# A nanobody interface on the putative N-acetyltransferase YafP

Target, YafP from Lactobacillus brevis KB290: MRLKTYEAKDLFDAYQLFRETVQKVNSHDYSPAQITAWLGPDTPAVQAKWQATLLDHQTYTAWQDDELVGFADMTSTGYLDRLYVSADHQGEGIGRELVTALEQAIPVSQYETAASITARPFFMAQGYQVIKQNTVVRDSVAMANFSMVKKANK

Starting binder, a 125-residue nanobody (VHH): QVQLVESGGGVVQPGRSLRLSCAASGSVSRIRRMGWYRQAPGKQRELVASISIGDGNTNYADSVKGRFTISRDNSKNTMYLQMNSLKPEDTAVYYCYALVRSPVPSPFGGYELYWGQGTQVTVSS

Co-folded model of the target and the binder:
Amino acid sequence: MRLKTYEAKDLFDAYQLFRETVQKVNSHDYSPAQITAWLGPDTPAVQAKWQATLLDHQTYTAWQDDELVGFADMTSTGYLDRLYVSADHQGEGIGRELVTALEQAIPVSQYETAASITARPFFMAQGYQVIKQNTVVRDSVAMANFSMVKKANK
Amino acid sequence: QVQLVESGGGVVQPGRSLRLSCAASGSVSRIRRMGWYRQAPGKQRELVASISIGDGNTNYADSVKGRFTISRDNSKNTMYLQMNSLKPEDTAVYYCYALVRSPVPSPFGGYELYWGQGTQVTVSS
């Protein structure tokens, strides 16, 4: 498994991995309506916004041979925006390596994220603590996530 | 709100150059990244080039690397695309875009993507 910096040509693989992971993994903790609302429509406009934000953030991709198996991104202020690991490669330490690389690349005093029900135990294992449970509404569908923070050492 | 106005399109012969401009107005202080997409007849819109407003990092489609250069004049909130060695396959409507951070406070933030109305570039003999 090899980490690389995201490149514009990776968009299709990253976006498809996102959609597949939410459908296969997050569906264990969210209803079909919540999954549909989370994914939203797969349109060129949505993919253009993904491209723009992935290029604006620090984004790492994880590869096994030529297969994209994970990616994650973080803003310059230390907000971890996305973390997705292939449904076929869960439990292999890919998420930990991605988060570690992002935190090393962006040294800030406090890291933040909004973790899904599915991801909450993973982020707790990385040293994040829940500070708030949220209800997020998308397309009139409510779903839970958790604001989490991790204080970095001086 | 951000408004984007493109200019500089036209009809040129293969091998010639054009320079596109995109002037941004409105909530320009929240712009994070600007760039160009293009759409040829019967094809989907594709990324051509983009530039980060903060650090100036650029990205290019493989099909334009070495021929196109994106740049920005910070004092005028204007982005440019210098297109050299133009080929017939560069014929498309070129759209300026801007990635803008949402003004509404949120612990998780948000972004919006704004588009210009497009400018036609036609490369033909």

The modelled site centred on a target helix bearing A48, K49, Q51, A52, T53, L55 and D56, a mix of small, hydrophobic and polar side chains. It extended to loop residues H57, T75, S76 and Y79 and strand residues A114 and S147. All three binder CDRs and part of the framework met this surface.

The structures were predicted and every binding outcome was computed from them, so nothing here was measured. Each variant was compared with the parent sequence, meaning the best design at that point. Numbering is sequential along each chain and follows no antibody scheme.

## CDR3 over the helix and neighbouring strands

Binding to the target was examined for the L99E variant, and the prediction was a large loss relative to the parent sequence. Binder L99 had rested against target A52, T53 and D56, whereas the glutamate variant could not be placed reliably. Burying a carboxylate beside the acidic D56 would plausibly bring both desolvation and repulsion costs.

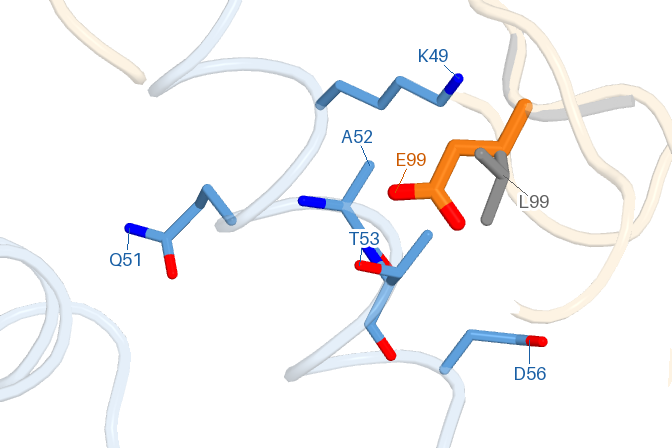
L99E laid onto the earlier pose beside target K49, Q51, A52, T53 and D56, with the old side chain gray, the new one orange and target residues blue. In every panel, a dashed line is a polar contact in that particular model; a bond that most other predictions lack is treated as absent in the text.

Carrying L99S, the modelled complex appeared far less stable than that of the parent sequence. Again no dependable pose emerged. Serine is uncharged, so repulsion could not account for both results, and the likelier common cause was the loss of leucine's hydrophobic bulk against the helix.

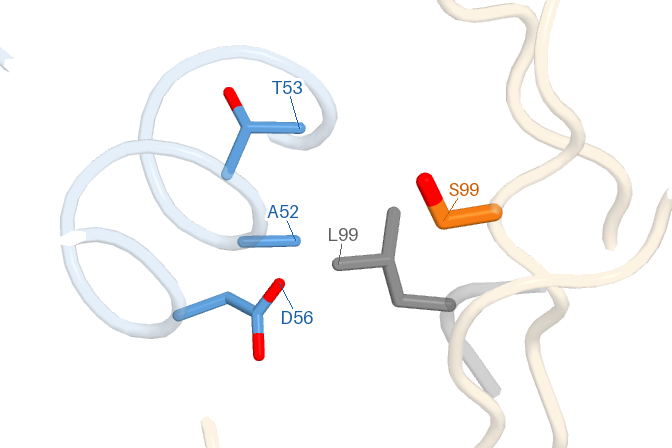
L99S with target A52, T53 and D56.

The predicted effect of F108Y together with E112A was stronger binding. Binder F108 had packed against target Y79 and S147, while Y108 only grazed N134 and S147. At binder position 112, alanine gave up the glutamate's faint contact with target K49. These thinner contacts did not explain the gain, and neither substitution could be credited alone. Both were carried forward.

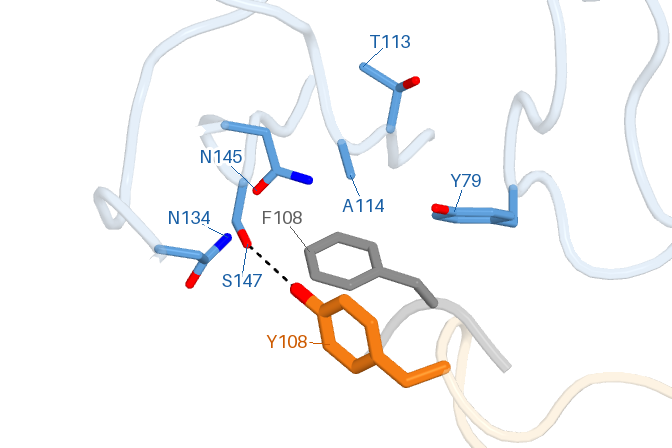
F108Y with target Y79, T113, A114, N134, N145 and S147.

## The two ends of the target helix

For R32Q, predicted affinity was greatly diminished versus the parent sequence. Binder R32, in CDR1, had lain against target D56 and formed a salt bridge with it, but glutamine hardly reached that residue. A neutral amide can donate hydrogen bonds without balancing a carboxylate's charge, which probably contributed to the loss.

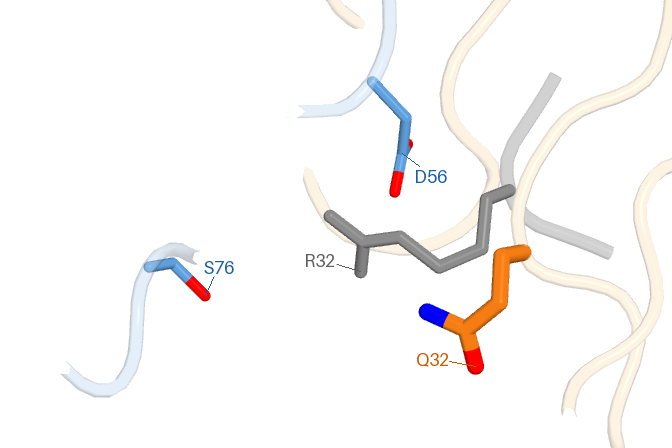
R32Q with target D56 and S76.

When binding was computed for L113M, the result was a gain over the parent sequence. Binder L113, in CDR3, had covered target A48 and K49, and methionine kept both while adding A52. Its longer, unbranched side chain may have settled more fully over the shallow surface left by the two alanines. M113 was kept.

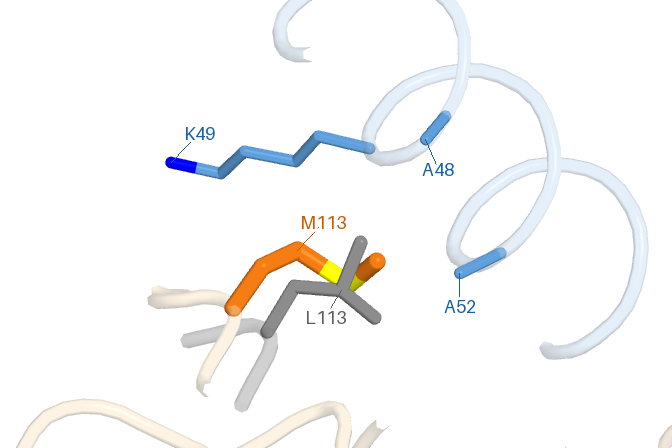
L113M with target A48, K49 and A52.

With P107L and Y111P in CDR3, the predicted complex looked much less stable than that of the parent sequence. Binder L107 brushed target Y79 and A114, as proline had, and also S147. P111 retained the backbone hydrogen bond to target K49 and the packing on T53, but lost the tyrosine's packing and hydrogen bond with H57. That loss was a plausible cause, although removing one proline and adding another could also have strained the loop.

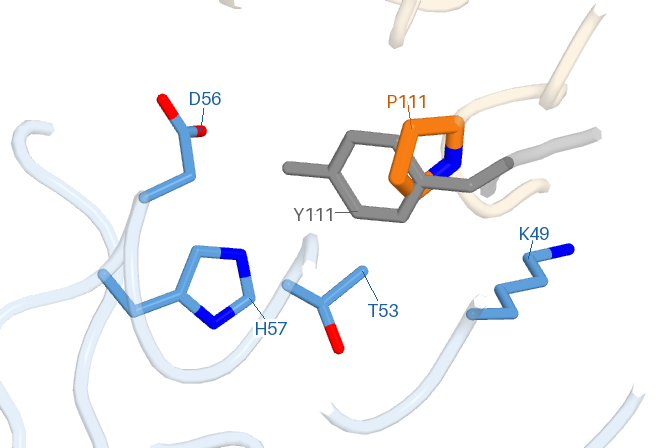
Y111P with target K49, T53, D56 and H57.

## CDR1 and CDR2 around target L55 and D56

The expected effect of R32K with N59G was much weaker binding. Binder K32 still lay against target D56 but made no salt bridge, and glycine in CDR2 lost the contact between N59 and target L55. Positive charge alone may not have replaced arginine's reach and forked guanidinium group, but this variant could not separate the two substitutions.

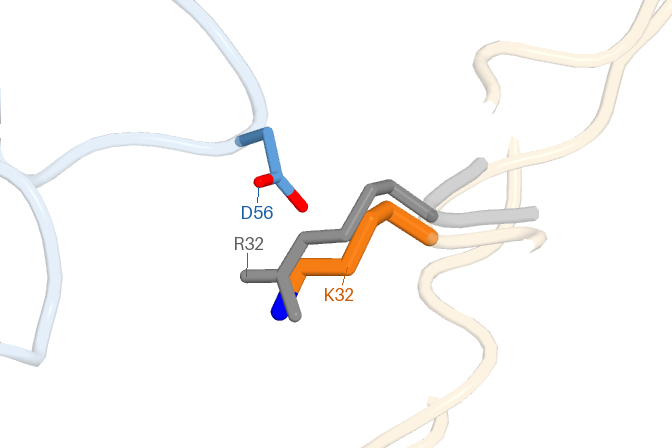
R32K with target D56.

Predicted affinity for S52N fell far below that of the parent sequence. Binder S52, in CDR2, had only skimmed target D56, and asparagine gained a hydrogen bond to it, so the contacts did not explain the drop. A new hydrogen bond need not repay the cost of desolvating and accommodating a larger polar group.

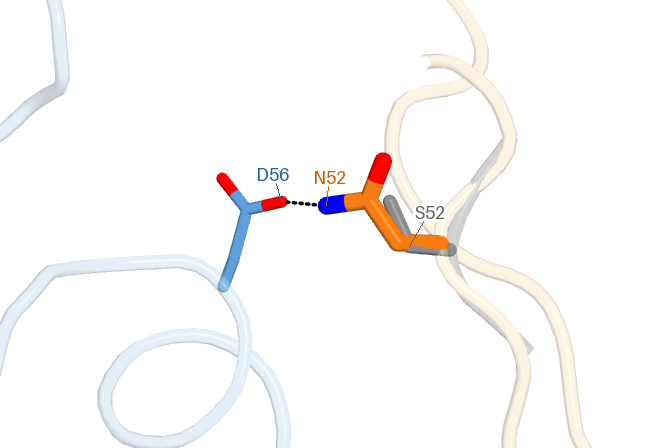
S52N with target D56.

Binding was modelled for S52D and showed a large loss relative to the parent sequence. The variant had no convincing placement on the target. Repulsion from target D56 may have contributed, but neutral asparagine had also fared badly, suggesting that this position had little room for more than serine.

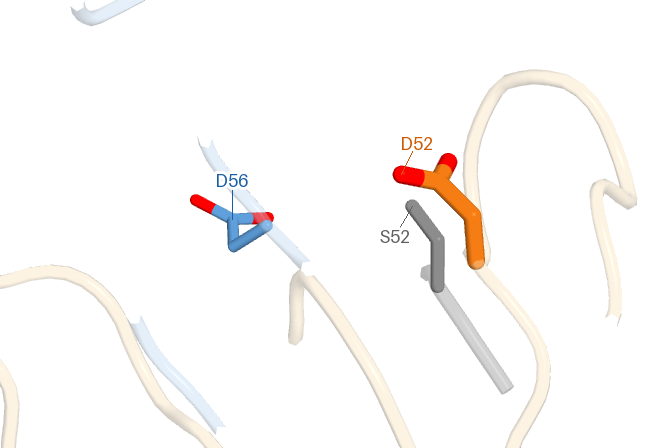
S52D with target D56.

## The margins of the interface

Carrying S50G and S102L, the modelled complex appeared more stable than that of the parent sequence. Glycine in CDR2 removed a slight contact with target L55, and binder N59 also stopped packing on that residue. Position 102, in CDR3, had no persistent target contact as either serine or leucine. The contacts left the gain unexplained, though a change in the binder's own conformation was possible. Both substitutions were carried forward.

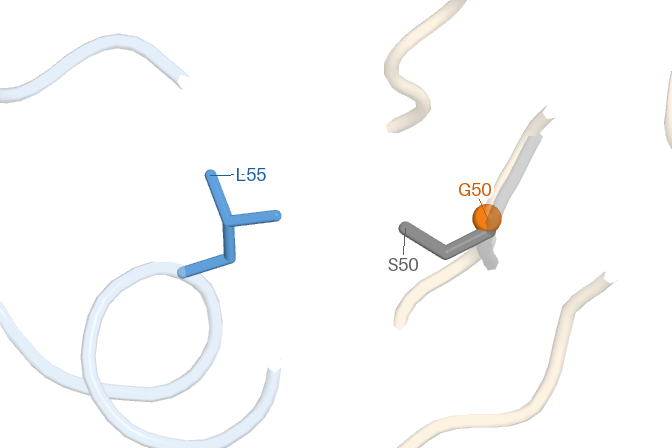
S50G with target L55.

A112E, which restored the starting residue, was predicted to strengthen binding. Binder A112 had made no lasting contact, while glutamate lightly touched target K49. Attraction between opposite charges could have helped even without a salt bridge. E112 was kept, and the result hinted that F108Y had driven the earlier paired gain, although the surrounding sequence had since changed.

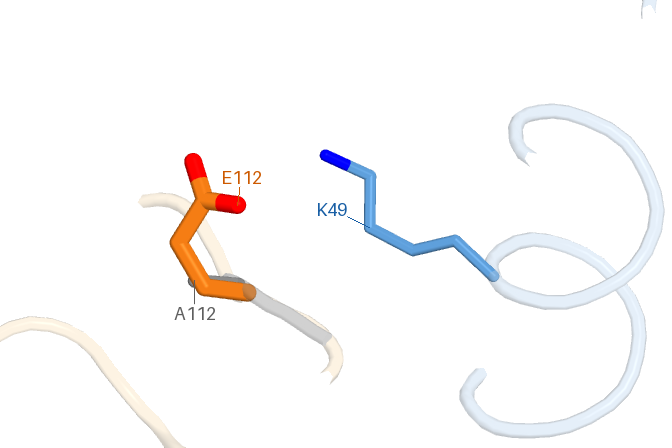
A112E with target K49.

With I53T, predicted affinity stayed about level with the parent sequence. Neither side chain at this CDR2 position made steady contact with the target, which fitted the tolerance. Binder framework residue Y37 regained a contact with target A48 seen in the starting design, without a clear benefit. The substitution was not adopted.

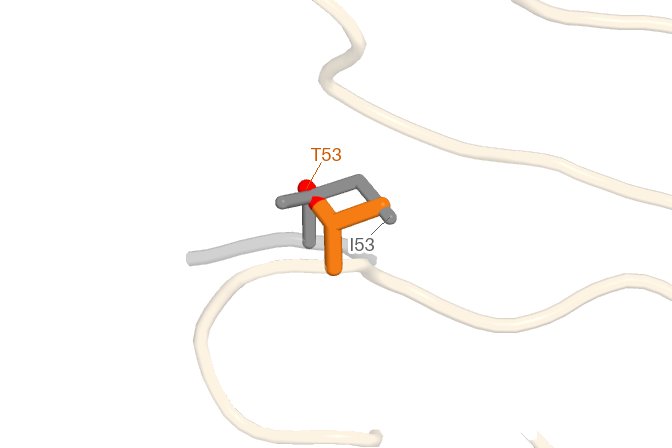
I53T in the binder, with no target residue close enough to be drawn.

## CDR1 and CDR3 across the site

Binding was examined for R32E combined with Y108F, and the computed result was a large loss relative to the parent sequence. Binder E32 replaced the salt bridge with a like charge close to target D56. Binder Y108 had by then settled on target Y79 and A114, whereas F108 lay against W38, V136, R138 and M143, with a backbone hydrogen bond to R138. Binder P107 gained target V136, and target D56 gained packing from binder R33 while losing it from L99. The charge reversal was the likelier culprit given R32Q, though it was not isolated here.

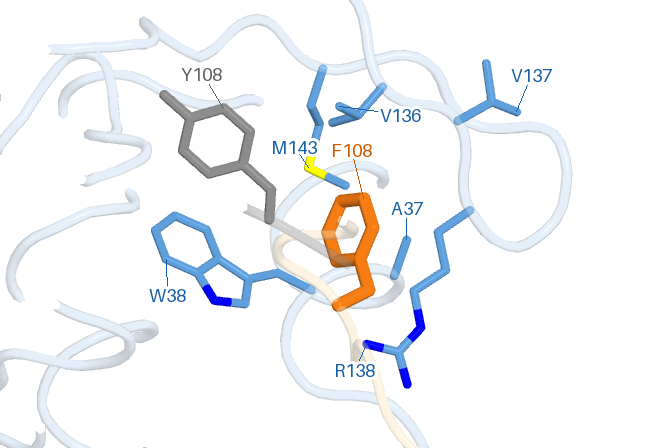
Y108F, with the old binder laid onto the new pose, beside target A37, W38, V136, V137, R138 and M143.

With Y97M, the predicted complex appeared far less stable than that of the parent sequence. Both side chains, at the base of CDR3, made only glancing contact with target A52, but binder M113 lost its packing on that alanine. The tyrosine ring may therefore have supported neighbouring interface residues while contributing little contact itself.

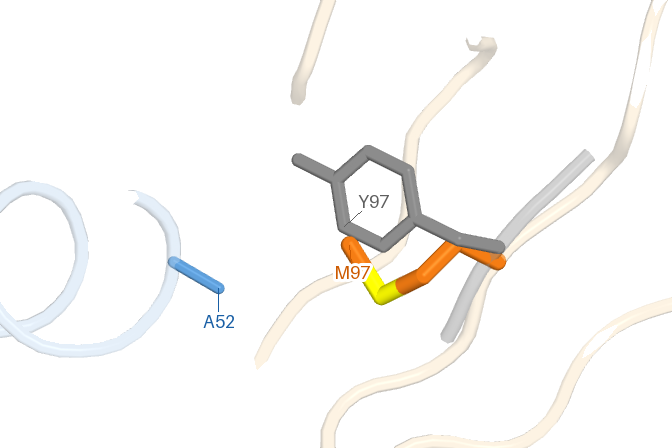
Y97M with target A52.

The expected effect of P107A with Y108F was that binding became neither stronger nor weaker. Binder position 107 moved from target Y79 to V136, and position 108 from Y79 and A114 to V136, R138 and M143. Binder R33 picked up target A52, while L99 lost target D56. This part of CDR3 seemed able to trade one patch for another at little cost. The parent sequence stayed as it was.

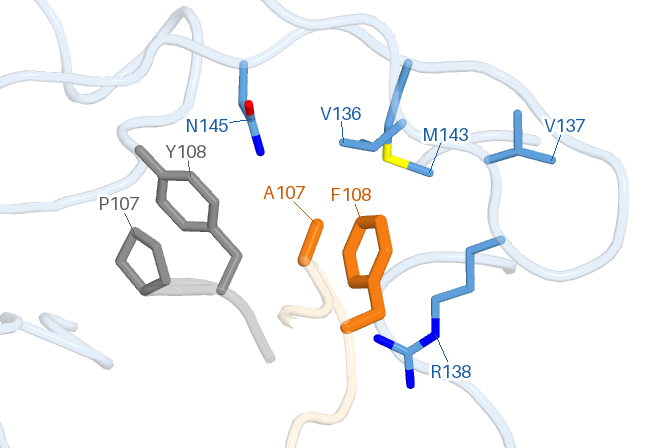
Y108F and P107A, with the old binder laid onto the new pose, beside target V136, V137, R138, M143 and N145.

For L99N, predicted affinity was sharply diminished versus the parent sequence. The leucine's packing on target A52, T53 and D56 gave way to an uncertain pose. Asparagine is branched much like leucine but is polar, which reinforced the inference that this position needed a hydrophobic side chain.

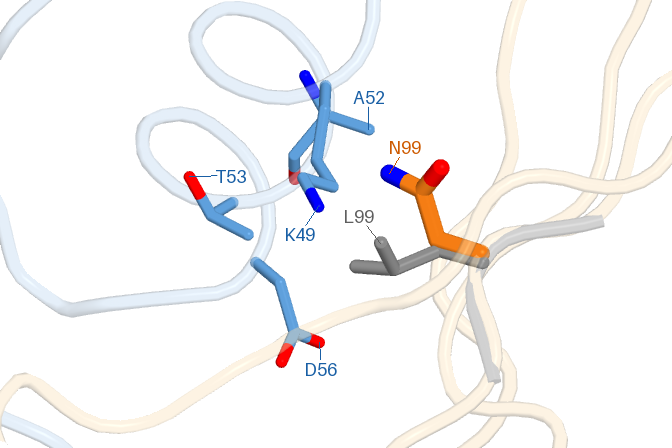
L99N laid onto the earlier pose beside target K49, A52, T53 and D56.

Binding computed for R33E showed a large loss relative to the parent sequence. Binder R33, in CDR1, had leaned on target L55, and the variant could not be positioned with confidence. Glutamate probably both weakened that packing and brought negative charge too near target D56.

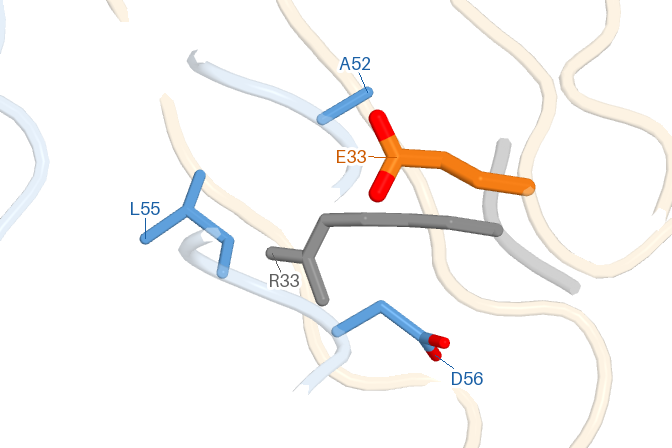
R33E with target A52, L55 and D56.

## The whole interface

The best design was the A112E variant, which differed from the start by S50G, S102L, F108Y and L113M. It was predicted to bind far better than the starting nanobody, with a confidently modelled interface.

Its sequence: QVQLVESGGGVVQPGRSLRLSCAASGSVSRIRRMGWYRQAPGKQRELVAGISIGDGNTNYADSVKGRFTISRDNSKNTMYLQMNSLKPEDTAVYYCYALVRLPVPSPYGGYEMYWGQGTQVTVSS

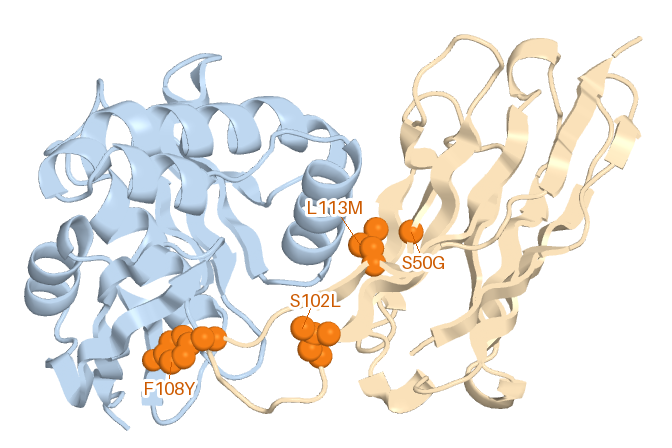
The whole final complex, with the target pale blue, the binder pale orange and side chains that differ from the start as orange spheres.

The predictions favored hydrophobic cover along the target helix: binder L99 over A52, T53 and D56, and binder M113 over A48, K49 and A52, apparently supported by Y97. Framework L47 and W115, never varied, lay on target Q51 and A48 respectively. The favored design also paired binder R32 with target D56, rested R33 on target L55, and used Y111 to hydrogen-bond with target K49 and H57.

At the margins, the predictions preferred glutamate to alanine at binder position 112, favored G50 and L102 as a pair, and tolerated threonine at 53 or the A107 and F108 combination. They argued against polar residues at 99, side chains larger than serine at 52, replacing R32 or Y97, combining L107 with P111, and placing acidic side chains near target D56.